Biochemist: A lone tryptophan sits among the charged and polar residues of this site, on a bacterial family 3 ABC transporter substrate-binding protein. The binder is a nanobody, and numbering runs sequentially along each chain, without an antibody scheme.

The target is: MLKKLSVIALTSLALATSATSFAKDSLLERINNKGVVTVGTEGTYAPFTYHDESGKLTGYDVEVTRAVAEKLGIKVEFKETNWDSMLAGLKAGRFDLVANQVALTTPERQAIFDKSESYNWSGAVLVAPKDETRIHKVEDVKGLRAAQSLTSNYGELAQKYGAKLVPVDGLAQSIKVIETKRADFTFNDSLAILDYIKKNPKSDLKIFWESDDKVGAGLVVDKGNDEALSKISNAIIELRNEGKLKALGEQFFGRDVSVK

The starting nanobody is: EVQLVESGGGVVQPGGSLRLSCAASGFTFSRYENFWYRQAAGIERELIASIFEGGVTYYVDSVKGRFTISRDNSENTMYLQMNSLRAEDTGLYYCATVLSGKGPPLSVWGQGTLVTVSS

Backbone model:
């Protein structure tokens, strides 16, 4: 009991110093001091961020982030979070970076977040059954049934080309309604579709068109981290120049995705 | 069909208060990033406040401490409480939401509500 009272007094002093030691350094300070950086990611979005057959978190975004961390001499800790909570978590400081195929294409998000140098590029593709005979160019979808989420620009793209929307909640449901002939086609991300087709060799789907409009995904930070973001971006540029991003692209997609 | 409708704008003296409302239909506010913007005559729209999933908020410095963004999930309605109003707060106030389900994000905007701060 008396030793515990002496430990309590030392614990109180240690708690005071531990409280100051537990004050969170800035992102830049933790990079410069070779510390730990936290990264939000979904872990449920193959091939970008997912768990492999052994249960290990991996994917293109995850492995690019690990390579950036190695280049900077820092450690990363991933915080798996659903997409709906991802940007709220970043703004609240629950993690330092987001690695989740974010392109920051809207002015609203650009007003409050910043994105690194892009580590990959992708664009919209038109997907339909292999035996589809009506579609030779994207304009041929006029009057056809598009399986699309109402909460994404792909639904707007389908309406732009005069297609009739069949509302769905995501890629898996889009494909289901196409396979059961409740819709004719869908627009989606080029790399997500290539991965789906590769992993589902019995699928009767084919890409009929690819958009020339590409967007670049990068690591996303809260505003006010310009110097830290510059270091992260320089690391991404070095990894591209060294062929690391090409090697990761070949691993996850069968091709280099790091150049537009 | 997704839609945002603002209300609550009006004329108020400097130092006064107004409460703006933004009602959403066709989607649930609490799942997405929600924003208030304003546009004074002759300048670009500027962000003033945001509310995220879980109630995380952000304010630009010019309104911090004077404006409060909030959300009533049961009414699917967002609010902007504006206190200590100044002449430079005069403008057209917009609400906006970034929808980001599967696929690229989609921005949705209201038509705006006018706030005039005049002596």
């Amino acid at each position: 009991m008396l030793k515990k009272l002496s430990v309590i007094a030392l614990t109180s002093l240690a708690l005071a110093t531990s409280a100051t030691s537990f004050a969170k350094d800035s992102l830049l300070e933790r990079i410069n001091n070779k510390g730990v950086v936290t990264v939000g990611t979904e872990g449920t979005y193959a091939p970008f961020t997912y768990h492999d057959e052994s249960g290990k978190l991996t994917g293109y975004d995850v492995e690019v982030t690990r390579a950036v961390a190695e280049k900077l001499g820092i450690k990363v800790e991933f915080k798996e979070t659903n997409w709906d909570s991802m940007l709220a978590g970043l703004k609240a400081g629950r993690f330092d970076l987001v690695a989740n195929q974010v392109a920051l294409t809207t002015p609203e998000r650009q007003a409050i977040f910043d994105k690194s140098e892009s580590y990959n590029w992708s664009g919209a593709v038109l997907v339909a059954p292999k035996d589809e005979t009506r579609i030779h160019k994207v304009e041929d979808v006029k009057g056809l049934r598009a399986a699309q989420s109402l909460t994404s620009n792909y639904g707007e793209l389908a309406q732009k080309y005069g297609a009739k929307l069949v509302p769905v909640d995501g890629l898996a449901q889009s494909i289901k309604v196409i396979e059961t002939k409740r819709a004719d086609f869908t627009f989606n991300d080029s790399l997500a579709i290539l991965d789906y087709i590769k992993k589902n060799p019995k699928s009767d789907l084919k890409i009929f068109w690819e958009s020339d409009d590409k967007v670049g995904a990068g690591l996303v930070v809260d505003k006010g981290n310009d110097e830290a973001l510059s270091k992260i971006s320089n690391a991404i540029i070095e990894l591209r120049n060294e062929g690391k991003l090409k090697a990761l692209g070949e691993q996850f997609f069968g091709r280099d995705v790091s150049v537009k | 069909e997704v839609q945002l409708v603002e209300s609550g704008g009006g004329v108020v003296q400097p130092g006064g208060s107004l409460r703006l409302s933004c009602a959403a239909s066709g989607f649930t506010f609490s799942r997405y990033e929600n924003f208030w913007y304003r546009q004074a005559a002759g300048i670009e729209r500027e962000l003033i406040a945001s509310i995220f999933e879980g109630g995380v908020t952000y304010y630009v410095d010019s309104v911090k401490g004077r404006f409060t963004i909030s959300r009533d999930n049961s009414e699917n309605t967002m609010y902007l409480q504006m206190n200590s109003l100044r002449a430079e707060d005069t403008g057209l106030y917009y609400c906006a939401t970034v929808l980001s389900g599967k696929g690229p994000p989609l921005s949705v905007w209201g038509q705006g509500t006018l706030v005039t701060v005049s002596s």

Structural biologist: All the structures and changes in binding here are predictions, not measurements.

Biochemist: What does R31T do in the nanobody's CDR1?

Structural biologist: It ranks higher and becomes the parent sequence. Threonine trades arginine's salt bridge to target D84 for simple packing. Meanwhile, in CDR3, the G101 backbone gains a hydrogen bond to target W83, and K102 pairs with target E42 and lies against Y45. The benefit may therefore be indirect.

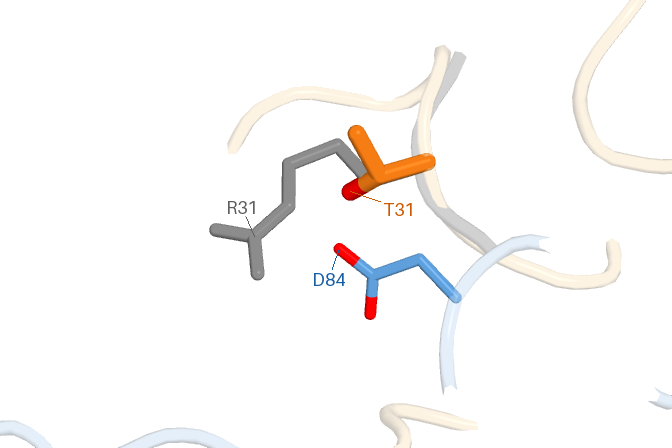
R31T beside target D84, with the old side chain gray, the new one orange and target residues blue. Each close-up shows one of several predicted models, with close polar atoms joined by dashes; only those that persist from model to model count as bonds in the text.

Biochemist: And F35D, also in CDR1?

Structural biologist: That mutant ranks far lower, with no reliable placement on the target. The parent's ring rests against target E108 and I112. Aspartate probably sacrifices that nonpolar cover while bringing a negative charge near E108.

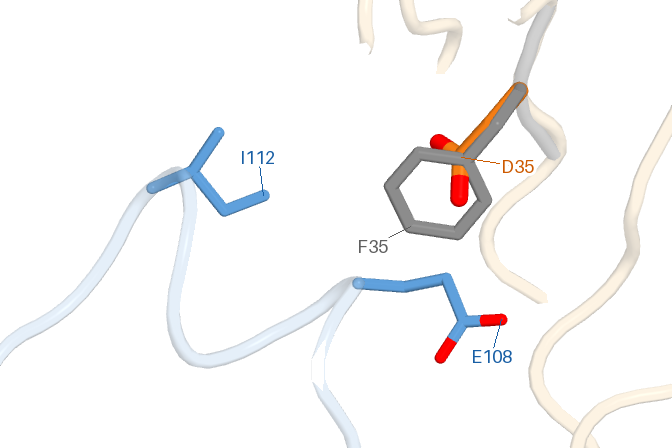
F35D laid onto the parent's pose, with target E108 and I112.

Biochemist: What about reversing a charge with E33R?

Structural biologist: By the model, it is much less likely to bind. Binder E33 touches target L87 and forms a salt bridge with R109. The mutant's position is uncertain, but arginine would presumably turn that attraction into repulsion.

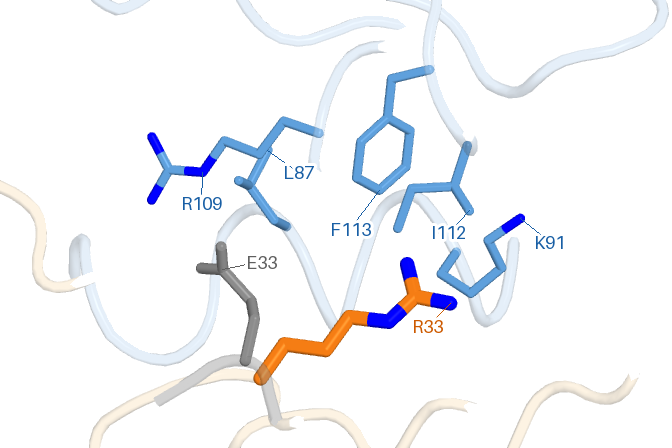
E33R laid onto the parent's pose, near target L87, R109 and I112.

Biochemist: How does V56L fare in CDR2?

Structural biologist: It ranks far worse. Valine fits against target A88, K91 and A92, whereas the mutant has no dependable pose. That helical surface may lie too close for a longer branched side chain.

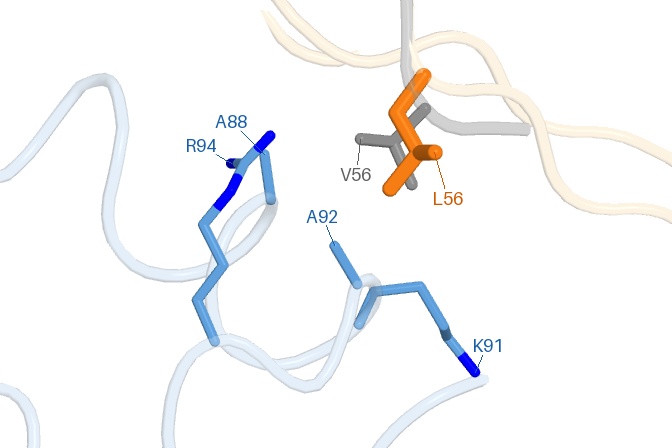
V56L with target A88, K91, A92 and R94.

Biochemist: And S107K in CDR3?

Structural biologist: It is predicted to be strongly deleterious. Serine hydrogen-bonds to target E108. Although lysine complements that charge, no convincing complex emerges, suggesting that size matters more here.

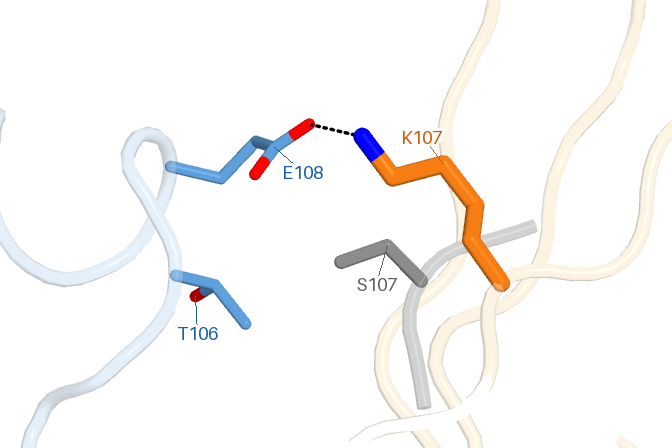
S107K with target T106 and E108.

Biochemist: Next door, what does L106Y do?

Structural biologist: The prediction is neutral, so the parent sequence keeps leucine. Both side chains lean on target E156, and tyrosine also reaches N153. There seems to be room for a ring, but little reward.

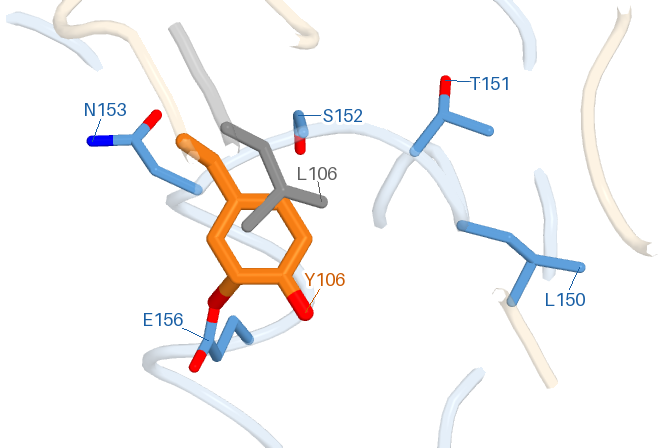
L106Y near target T151, S152, N153 and E156.

Biochemist: What about P104Q in the same loop?

Structural biologist: It ranks better and is carried forward. The backbone hydrogen bond with target N153 persists, while packing shifts from target Y154 to V215. Binder L106 gains contact with target T151, though the G101 and P105 backbones lose their bonds to target W83 and N153, respectively. Removing proline's constraint may let the loop settle more comfortably.

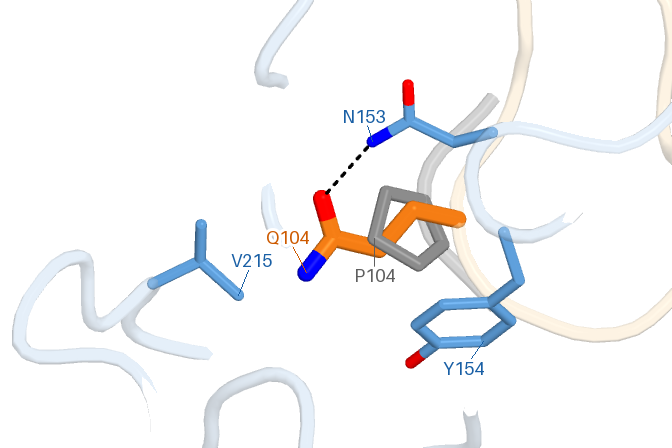
P104Q with target N153, Y154 and V215.

Biochemist: How does E53G+G103S+P105E compare?

Structural biologist: It ranks about level and is not kept. In CDR2, glycine gives up the hydrogen bond to target S85 and most contact with D84. In CDR3, S103 adds a backbone bond with target Q101, which binder K102 now touches. Where proline simply rested on target T106, E105 hydrogen-bonds to L104, T105 and T106 and forms a salt bridge with R109. Gains and losses may cancel, but these mutations cannot be judged separately.

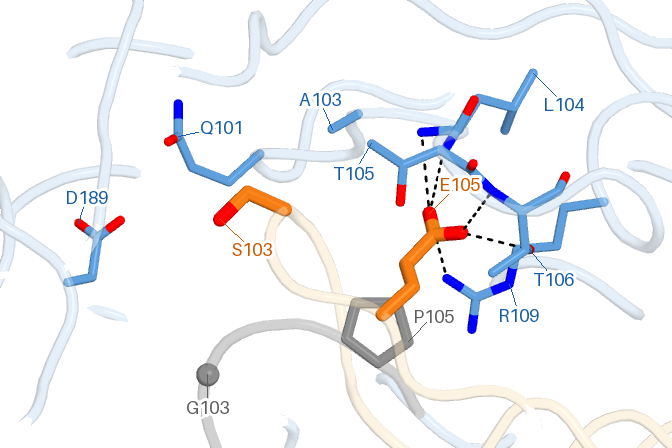
P105E and G103S near target Q101, L104, T105, T106 and R109.

Biochemist: And K102T in CDR3?

Structural biologist: This one ranks lower. In the current parent sequence, lysine lies against target G170, while threonine makes no consistent contact. It is probably too short to span the gap.

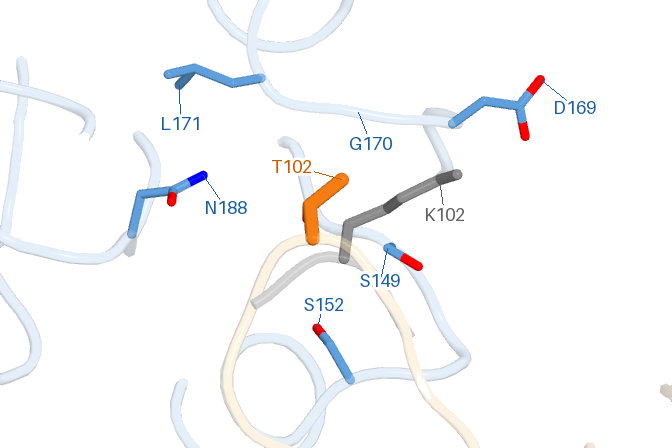
K102T near target D169, G170 and L171.

Biochemist: What happens with V98K, near the start of CDR3?

Structural biologist: Binding becomes much less likely, by the model, and the pose is unresolved. Valine nestles against target T106, E108 and R109. A long, positive side chain may crowd that spot and repel R109.

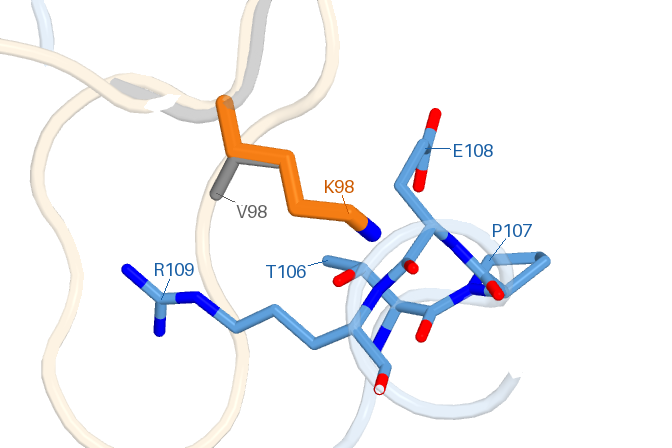
V98K laid onto the parent's pose, with target T106, P107, E108 and R109.

Biochemist: What about F35S+V56E+P105H?

Structural biologist: The mutant ranks worse, and it docks differently. S35 loses the ring's contacts with target E108 and I112. E56 keeps target A92 but trades A88 and K91 for R94. H105 leaves target T106 for T44, E80, T81 and N82, hydrogen-bonding to the E42 and T81 backbones. With the whole pose changed, no single mutation can take the blame.

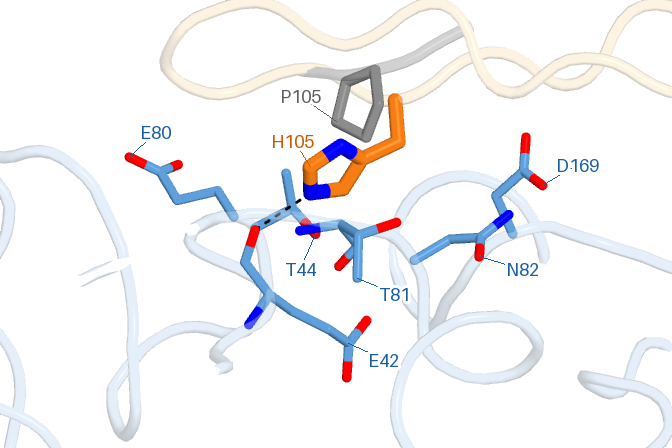
P105H, with the parent laid onto the new pose, near target E42, T44, E80, T81 and N82.

Biochemist: And E53L alone?

Structural biologist: It ranks much lower. Leucine still meets target D84 but loses the packing and hydrogen bond with S85, and binder L106 parts from target T151. The neutral mutant containing E53G also lacks the S85 bond, so hydrophobic bulk at this polar spot may be the greater problem.

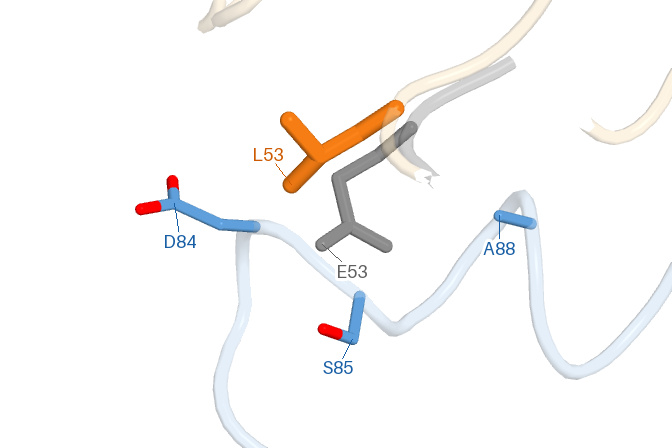
E53L with target D84, S85 and A88.

Biochemist: How does S50D+L99F+S100K do?

Structural biologist: The combination is predicted to be highly deleterious, leaving no trustworthy pose. In the parent, CDR2's S50 only grazes target I112. In CDR3, L99 contacts target T151, and S100 sits against the tryptophan, W83, while hydrogen-bonding to target R109. Lysine beside that arginine is a plausible problem, but its effect is not isolated.

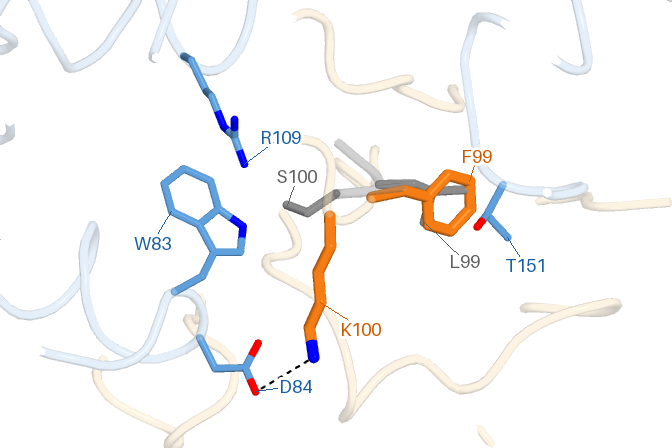
S100K and L99F with target W83, D84, R109 and T151.

Biochemist: And F52D in CDR2?

Structural biologist: It ranks far worse and cannot be placed with confidence. Phenylalanine covers target L87, A88, K91, I112 and F113. A short, charged aspartate is presumably a poor match for this largely hydrophobic patch.

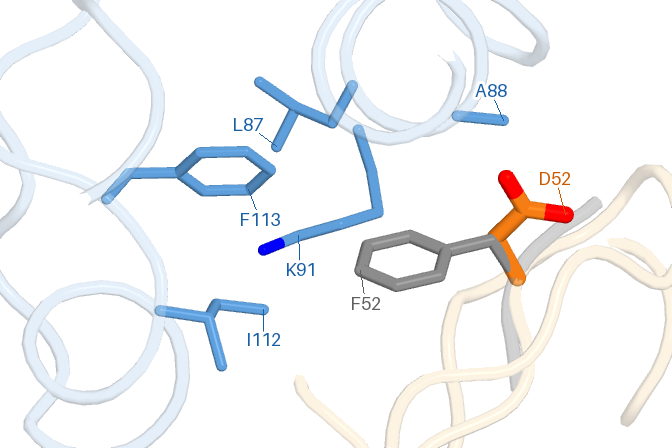
F52D laid onto the parent's pose, with target L87, A88, K91, I112 and F113.

Biochemist: What about T31R+E53A+Q104G?

Structural biologist: This mutant ranks higher and becomes the parent sequence. R31 restores the salt bridge to target D84, while A53 drops the S85 bond and just brushes target D84 and A88. G104 loses glutamine's packing but retains the backbone bond with target N153, and binder P105 regains its own bond to N153. Glycine's flexibility may help the loop fit, though the credit belongs to the set. Since R31T alone also ranks higher than its parent, arginine need not be the helpful part.

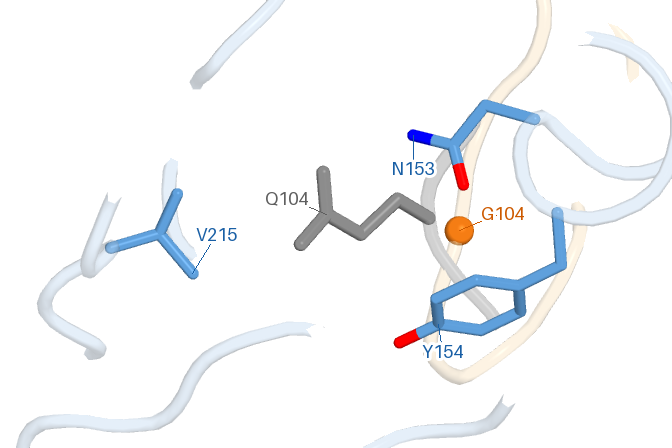
Q104G with target N153, Y154 and V215.

Biochemist: And S50F+Y58L+S107T?

Structural biologist: It is far less likely to bind, by the model, and has no clear pose. F50 adds bulk near target I112, L58 removes a CDR2 ring lying on target K91 and I112, and T107 adds a methyl beside the hydroxyl that bonds to target E108. Any of these could disturb the fit.

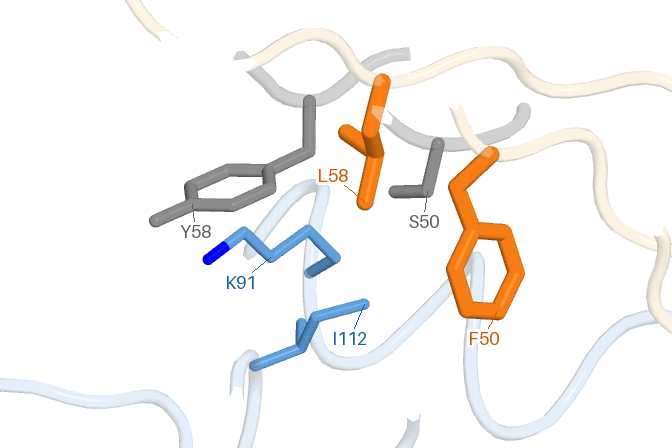
Y58L and S50F with target K91 and I112.

Biochemist: Which sequence ranks highest overall?

Structural biologist: The one produced by T31R+E53A+Q104G. With arginine back at position 31, it differs from the start only by E53A+P104G, yet it ranks far higher and has a confidently predicted interface.

Its sequence is: EVQLVESGGGVVQPGGSLRLSCAASGFTFSRYENFWYRQAAGIERELIASIFAGGVTYYVDSVKGRFTISRDNSENTMYLQMNSLRAEDTGLYYCATVLSGKGGPLSVWGQGTLVTVSS

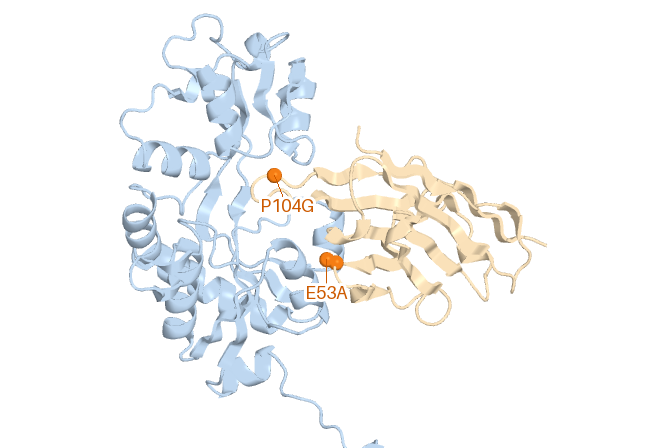
The final complex, with the target pale blue, the binder pale orange and side chains that differ from the start as orange spheres.

Biochemist: So what does this target want from a binder?

Structural biologist: The predictions favor nonpolar cover for its helices: aromatic F35, F52 and Y58 around target I112, with compact valines at binder positions 56 and 98. They favor acidic E33 and small, polar S100 facing target R109, and hydrogen bonds from S107 and framework W109 to target E108. In CDR3, they prefer lysine's reach at 102 and glutamine or glycine over proline at 104, with the backbone bonded to target N153. Small residues appear acceptable at binder position 53, at least in combination, and 31 and 106 allow some variation. The predictions argue against aspartate in place of the rings at 35 and 52, positive charge near target R109, leucine at 53 or 56, and lysine at 107.